# A two-helix minibinder on a bacterial DUF2345 domain

The surface covered by this binder was a patch of beta strands bordered by loops and a bit of helix. It combined hydrophobic side chains and exposed backbone with a few acidic residues around the rim. The target was a DUF2345 domain-containing protein from Rhodospirillales, possibly just one domain of it, and the binder had 64 residues.

Target sequence: MSSLKAKSSARSGSAGPAPPAAAEIVIGTIAMMNEAGEVFVDHDFNPAGGPVRAELTAAIDAAAIGRRAALTFLGGDPMRPVVIGLLREAPTTEASPAVVVQRDEERLVLSARQEIVLQCGKASITLTRAGKVLVRGAYVSLRSSGMQRITGASVHIN

Starting binder: NREAKFRWIMENMPKTIDEIINTTKRIGEAIKAGSSEEEIASLVSSLITAIASLENLIKMLKAL

Computed backbone of the complex, before any changes:
């Protein structure tokens, strides 16, 4: 009487081993990239217990390291992850980098919102948002193989 | 597995530090040698990547 109802509802499962995870998308993280350009990812289904080398569908850069990534697996093998994309990060309200380094057309540009200071001990060069350029040191030498030009509304020496 | 992740981090952290040191030296040598801007840019890109990897390894270690 009673056991037949429980058996019939419970017995529609599939036969054989659990299907491979090949079609699933797993969220993992980009752990590092080495000198050879190999990318290592960490994810929860890793039998090795630590990050493993992944294949990529597209190039990634240093900004991807530490970010979450969408993974699939070649043949369902958790030791053969493929990074198919990076998850978007919400915009952060924390301070952006204090210094922006830009290289274009044979020049290096350093930018900061308030000031840039190059300092070594007592010597420094300071650039401020207000437009000051301050050079300080126990000894300052300015040398040019061509013209040196000093102009301004006024110049004070000693 | 916490222990396996720790071992992986400790194996890769010294390698990443060595890569940073070696790449920094290569940049200095390339500048002295008058190497192309493309070669120097490639070395700088490698350095930035190695630093990002080290930062993340430290973050992973702190999270254990």
């Amino acid at each position: 009487m009673s056991s037949l109802k429980a058996k019939s509802s419970a017995r529609s499962g599939s036969a054989g081993p659990a299907p491979p995870a090949a079609a699933e998308i797993v969220i993992g993280t980009i752990a590092m990239m080495n000198e050879a350009g190999e990318v290592f990812v960490d994810h929860d289904f890793n039998p090795a217990g630590g990050p493993v080398r992944a294949e990529l569908t597209a190039a990634i850069d240093a900004a991807a390291i530490g970010r979450r990534a969408a993974l699939t697996f070649l043949g369902g093998d958790p030791m053969r992850p493929v990074v198919i994309g990076l998850l978007r990060e919400a915009p952060t309200t924390e301070a952006s980098p204090a210094v922006v380094v830009q290289r274009d057309e044979e020049r290096l540009v350093l930018s900061a919102r308030q000031e840039i200071v190059l300092q070594c001990g007592k010597a420094s060069i300071t650039l401020t948002r207000a437009g000051k350029v301050l050079v300080r040191g126990a000894y300052v030498s300015l040398r040019s193989s061509g013209m040196q030009r000093i102009t301004g509304a006024s110049v004070h020496i000693n | 597995n916490r222990e396996a992740k720790f071992r992986w981090i400790m194996e890769n952290m010294p390698k990443t530090i060595d890569e940073i040191i070696n790449t920094t030296k290569r940049i200095g040598e390339a500048i002295k040698a008058g190497s192309s801007e493309e070669e120097i840019a490639s070395l700088v890109s490698s350095l930035i990547t190695a630093i990002a990897s080290l930062e993340n390894l430290i973050k992973m270690l702190k999270a254990l």

All structures and binding effects here were model predictions, and experiments might show something different. Each variant was made from the best design so far, called the reference, and compared with it.

## The two helices around the target's M32 and M33

The predicted outcome for A to E at position 41 of the binder was a wash. Neither side chain at this second-helix position made steady contact with the target, so the added charge apparently had little to act on.

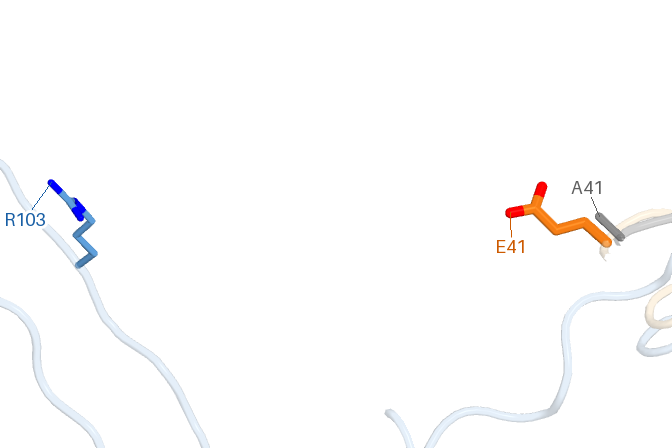
A to E at position 41 with the target's R103, showing the old side chain in gray, the new one in orange and the target in blue. Each close-up shows one of several predicted models, with close polar atoms joined by dashes; only those that persist from model to model count as bonds in the text.

For W to Y at position 8, the computed verdict was far worse binding. In the first helix, W8 had packed against the target's A31, M32, F40 and P51 and hydrogen-bonded to the backbone of P51. The tyrosine variant could not be placed with confidence. A single ring probably could not reproduce both the indole's broad surface and its hydrogen-bond geometry.

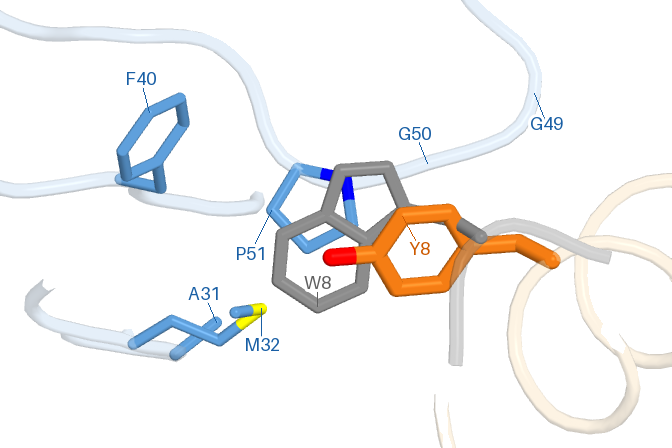
W to Y at position 8, among the target's A31, M32, F40 and P51.

Together, A to E at position 4 and T to V at position 49 left the modelled complex about as stable as the reference. Binder E4 rested on the target's G49 as alanine had, while V49 kept the target's M33 and added A62. Several other contacts came and went, including the salt bridge from binder R26 to target E35, which disappeared without evident net cost.

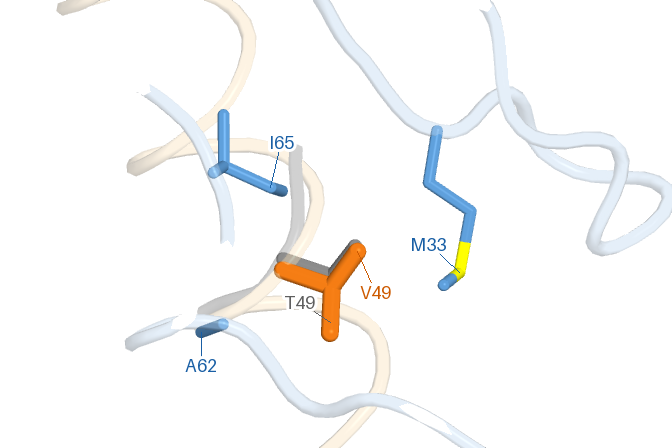
T to V at position 49, with the target's M33, A62 and I65.

With S to I at position 53, predicted binding suffered greatly. The binder's serine had sat against the target's M32 and hydrogen-bonded to the backbone of M33. Isoleucine gave no reliable pose, plausibly because it removed the hydroxyl and put a branched group into a tight space.

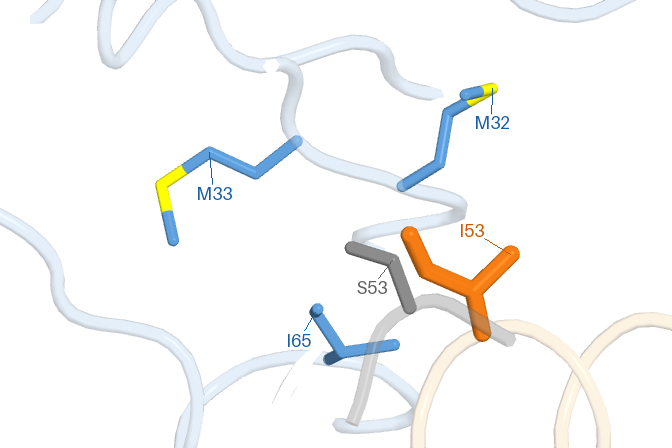
S to I at position 53, near the target's M32, M33 and I65.

T to V at position 49, this time alone, came out about even in the predictions. Valine again added the target's A62 to the existing contact with M33. The two side chains are nearly the same shape, so the hydroxyl seemed dispensable and the extra packing too small to matter.

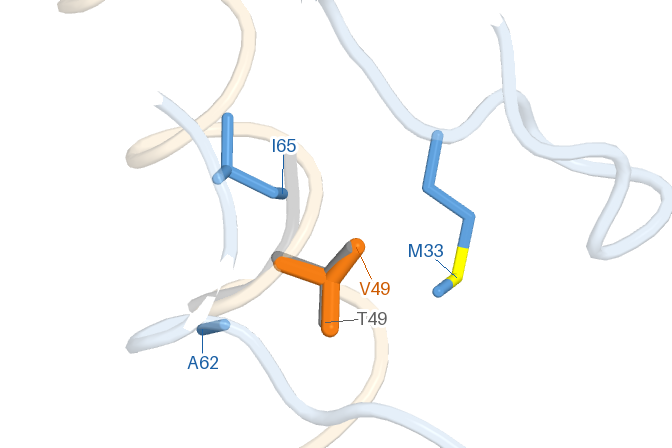
T to V at position 49 alone, beside the target's M33, A62 and I65.

The verdict on A to L at position 52 was weaker predicted binding. Alanine had packed on the target's I65, whereas leucine met A62 instead. Binder T49 also picked up A62, and binder E19 lost its hydrogen bond to the backbone of target E35. The added bulk may have nudged the helices out of their seat. The starting design remained the reference.

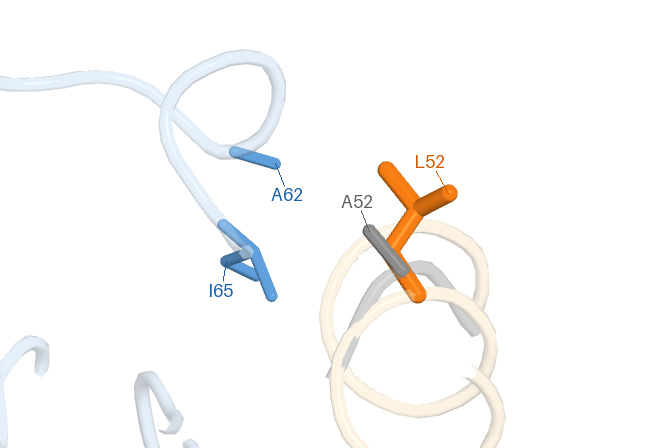
A to L at position 52, with the target's A62 and I65.

## The acidic rim at E35 and D42

E to K at position 19 destabilized the modelled complex. The binder's E19 had lain close to the like charge of the target's E35, but it had also packed on that residue and hydrogen-bonded to its backbone. Lysine kept only the packing and formed no salt bridge, while the bridge from binder R26 to E35 vanished. Perhaps the two positive side chains interfered, although that bridge had been lost earlier without obvious harm.

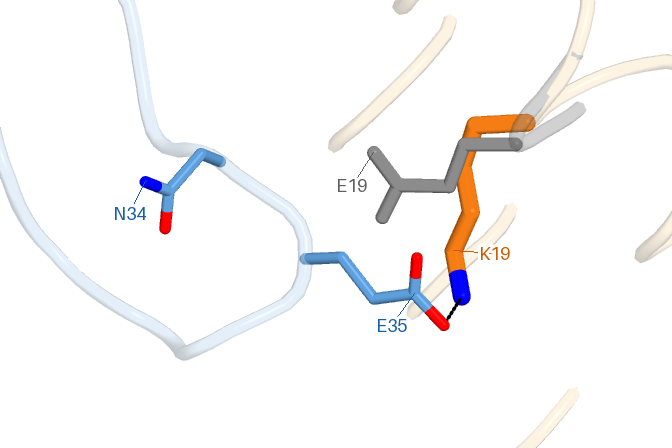
E to K at position 19, next to the target's N34 and E35.

When the substitution was E to T at position 19, predicted binding was essentially unaffected. Threonine packed on the target's E35 and hydrogen-bonded to it, with no clash of charges. Relieving that repulsion was apparently not enough for a gain.

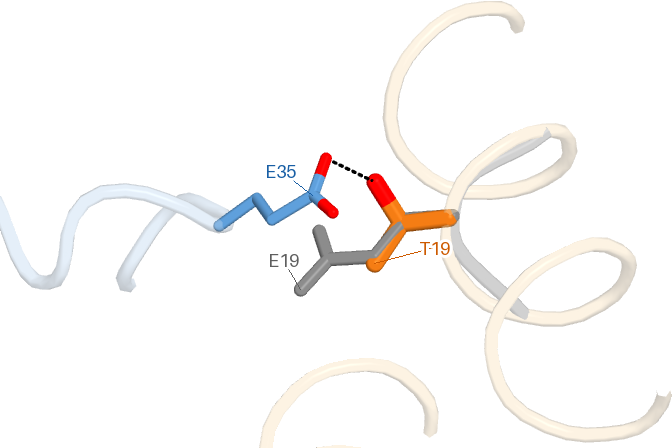
E to T at position 19 with the target's E35, the old binder laid onto the new pose.

The computed outcome for K to E at position 5 was a large loss. The binder's K5 had formed a salt bridge with the target's D42, and glutamate put a like charge there instead. A new backbone hydrogen bond to target G49, and packing of binder W8 on target G50, evidently did not compensate.

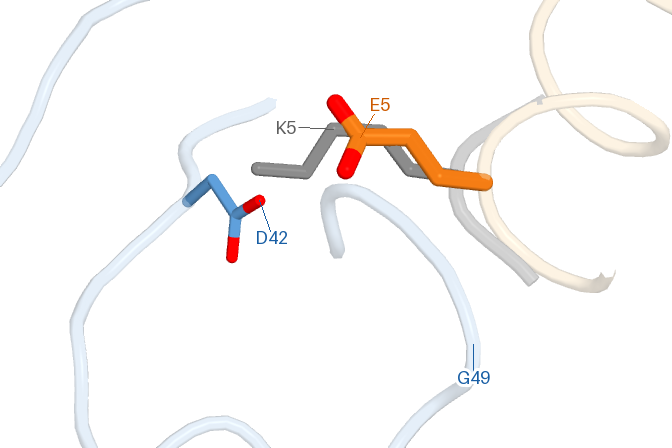
K to E at position 5, with the target's D42 and G49.

For K to G at position 5, the modelled verdict was worse binding, though less severely so. Glycine also made the backbone bond to the target's G49 and gave up the salt bridge, while binder W8 slipped off target A31. The pair of results suggested that losing the attraction to D42 was costly and replacing it with repulsion costlier still. Glycine may also have loosened the helix. None of these variants replaced the reference.

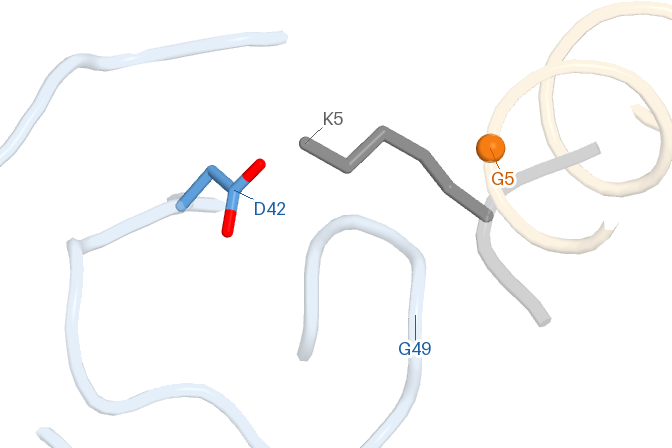
K to G at position 5, with the target's D42 and G49.

## The backbone at I30 and A31, and the loop at G49

N to M at position 56 strongly destabilized the predicted complex. The binder's asparagine had hydrogen-bonded to the backbone of the target's I30 and A31 while packing on I65. Methionine has no amide to satisfy those backbone groups, which may be why the variant found no convincing position on the target.

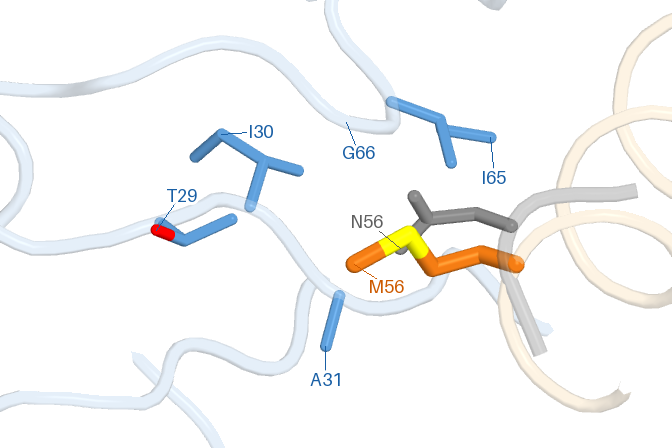
N to M at position 56, near the target's I30, A31, I65 and G66.

With N to L at position 56, computed binding also suffered badly, and the pose was again uncertain. Leucine is close to asparagine in size, so this result pointed to the missing polar group more than to bulk.

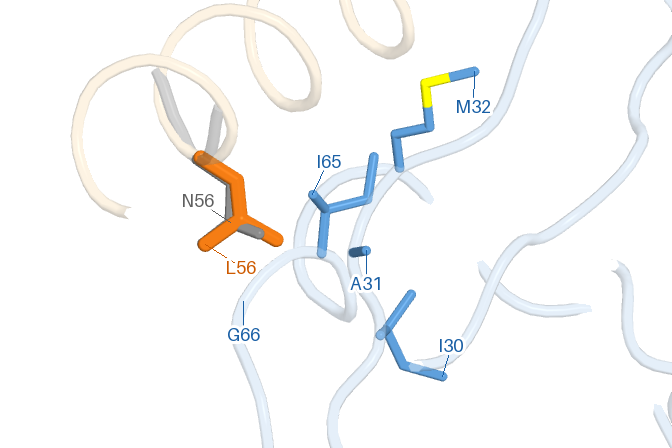
N to L at position 56 near the target's I30, A31 and I65, the variant laid onto the earlier design's pose.

Combining N to S at position 1 with E to Y at position 39 made no real difference to predicted binding. Binder N1 had only grazed the target's G49, and S1 made a backbone hydrogen bond to it. Position 39 had no lasting contact before or after. Both seemed peripheral, and the reference stayed as it was.

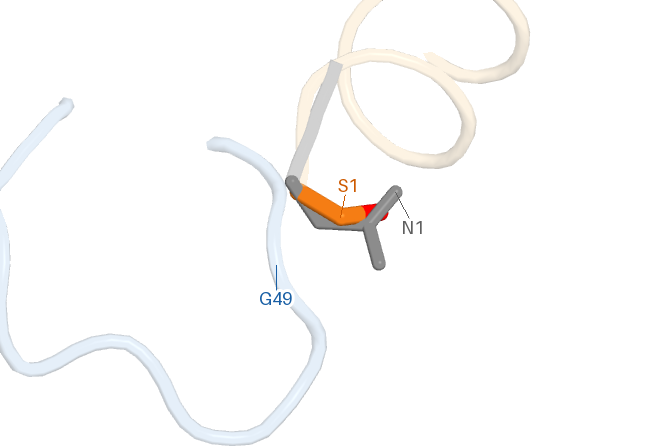
N to S at position 1, beside the target's G49.

## The flanks of M33 and the first helix

For E to N at position 19 together with T to M at position 49, the verdict was improved predicted binding. Where threonine had touched only the target's M33, the longer, flexible methionine also reached D61, A62 and I65. Binder N19 packed on target E35 without the like charge or the backbone hydrogen bond. Binder R26 lost its salt bridge, and binder N56 lost its bond to target I30.

Wider packing was a plausible source of the gain, but neither substitution was tested alone, so the credit could not be divided. This variant became the reference.

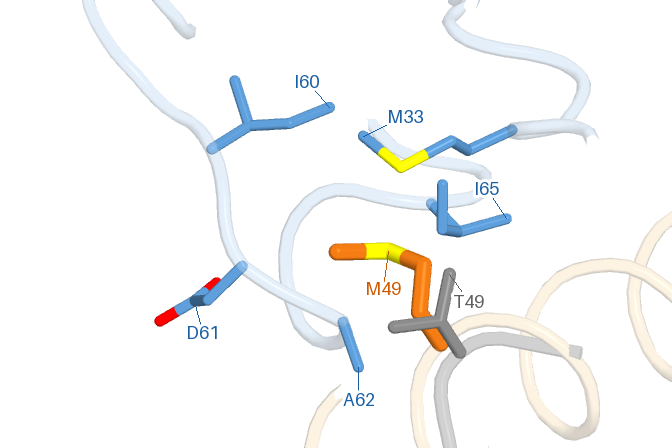
T to M at position 49, with the target's M33, D61, A62 and I65.

P to G at position 14 stabilized the modelled complex. Neither residue made steady contact with the target, so the contacts did not explain the result. Proline can strain a helix, and removing it may have let the binder's first helix settle differently. The glycine was carried forward.

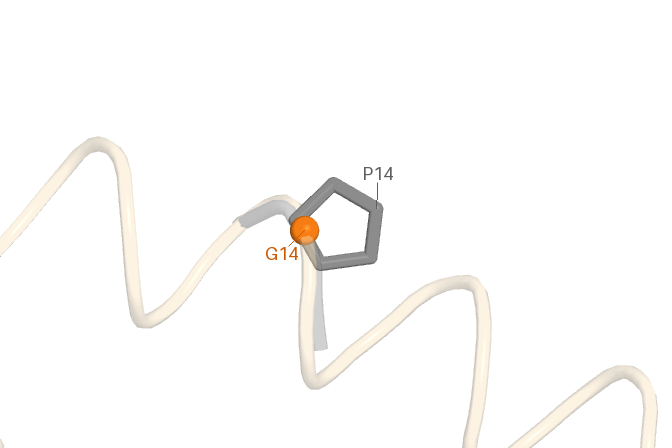
P to G at position 14, with no target residue close enough to be drawn.

With N to H at position 1 and K to Q at position 5, predicted binding fell sharply. Binder H1 only brushed the target's P47, A48 and G49. Binder Q5 kept the backbone hydrogen bond to G49 that K5 made in this reference, but lost the salt bridge to target D42. That loss fitted the earlier results at position 5, although histidine could have contributed. Neither substitution was kept.

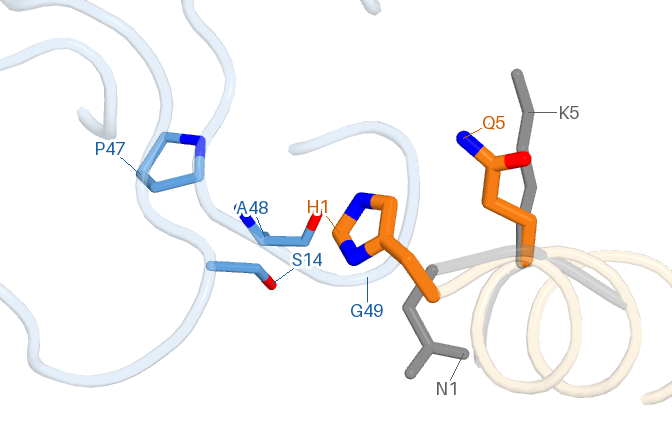
K to Q at position 5 and N to H at position 1 with the target's P47, A48 and G49, the old binder laid onto the new pose.

The computed outcome for N to W at position 19 was a gain. Asparagine had packed only on the target's E35, while tryptophan spread across M33, N34 and E35. Given the results with lysine and threonine, this site appeared to reward broad surface coverage more than a change of charge. This variant became the reference.

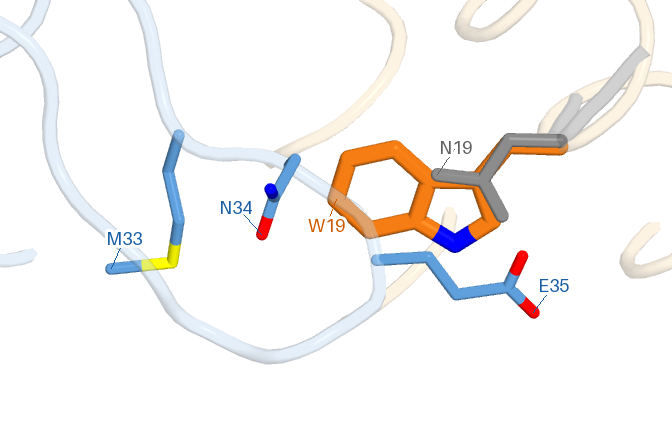
N to W at position 19, with the target's M33, N34 and E35.

The verdict on S to W at position 53 was much weaker predicted binding. Serine had still been packing on the target's M32 and bonding to the backbone of M33, and the tryptophan variant had no trustworthy pose. As with isoleucine, the likely causes were crowding and the loss of the hydroxyl. The serine stayed.

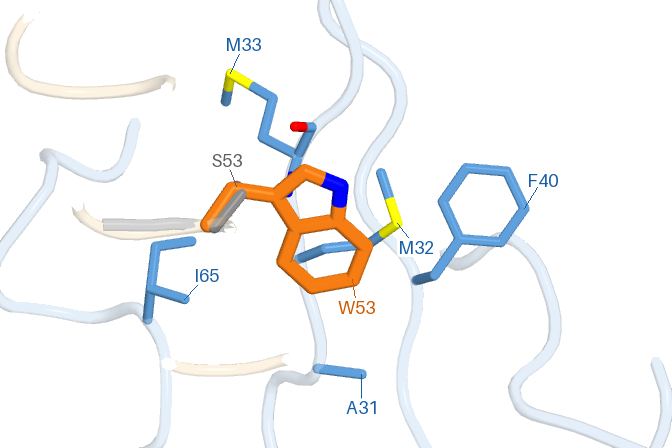
S to W at position 53 near the target's A31, M32, M33 and F40, the variant laid onto the earlier design's pose.

## What this target wants from a binder

The best design carried P to G at position 14, E to W at position 19 (by way of N) and T to M at position 49. Its predicted binding was far better than that of the starting design, and its interface was modelled with confidence.

Final binder: NREAKFRWIMENMGKTIDWIINTTKRIGEAIKAGSSEEEIASLVSSLIMAIASLENLIKMLKAL

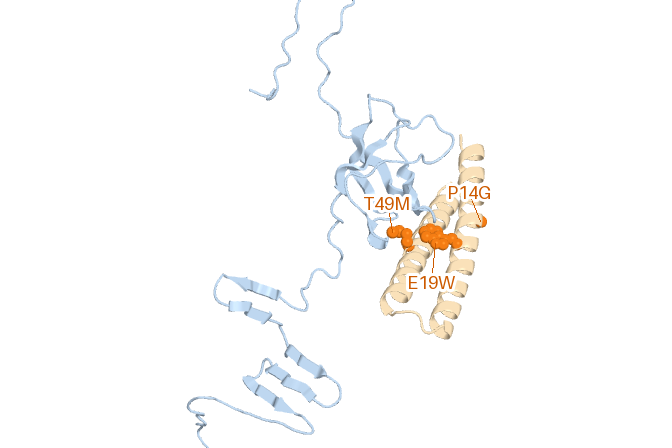
The final complex, with the target in pale blue, the binder in pale orange and the side chains that differ from the start as orange spheres.

The predictions favored a closely fitted center around the target's M32. That meant tryptophan at binder position 8, against M32, F40 and P51, a small hydroxyl at 53 for the backbone of M33, and an amide at 56 for the backbone of A31. Binder N12, L57 and M60 added packing but were never varied. Nearby, the predictions preferred alanine at 52 against the target's I65, and a positive side chain at 5 to pair with its D42.

Room for larger groups lay on the flanks. The models favored a broad aromatic at binder position 19, over the target's M33 to E35, and possibly a long hydrophobic side chain at 49, reaching toward A62 and I65. Away from the interface, they preferred glycine to proline at 14. They argued against shrinking W8, removing or reversing the charge at 5, placing lysine at 19, enlarging 52, and trading the polar groups at 53 and 56 for hydrophobic ones.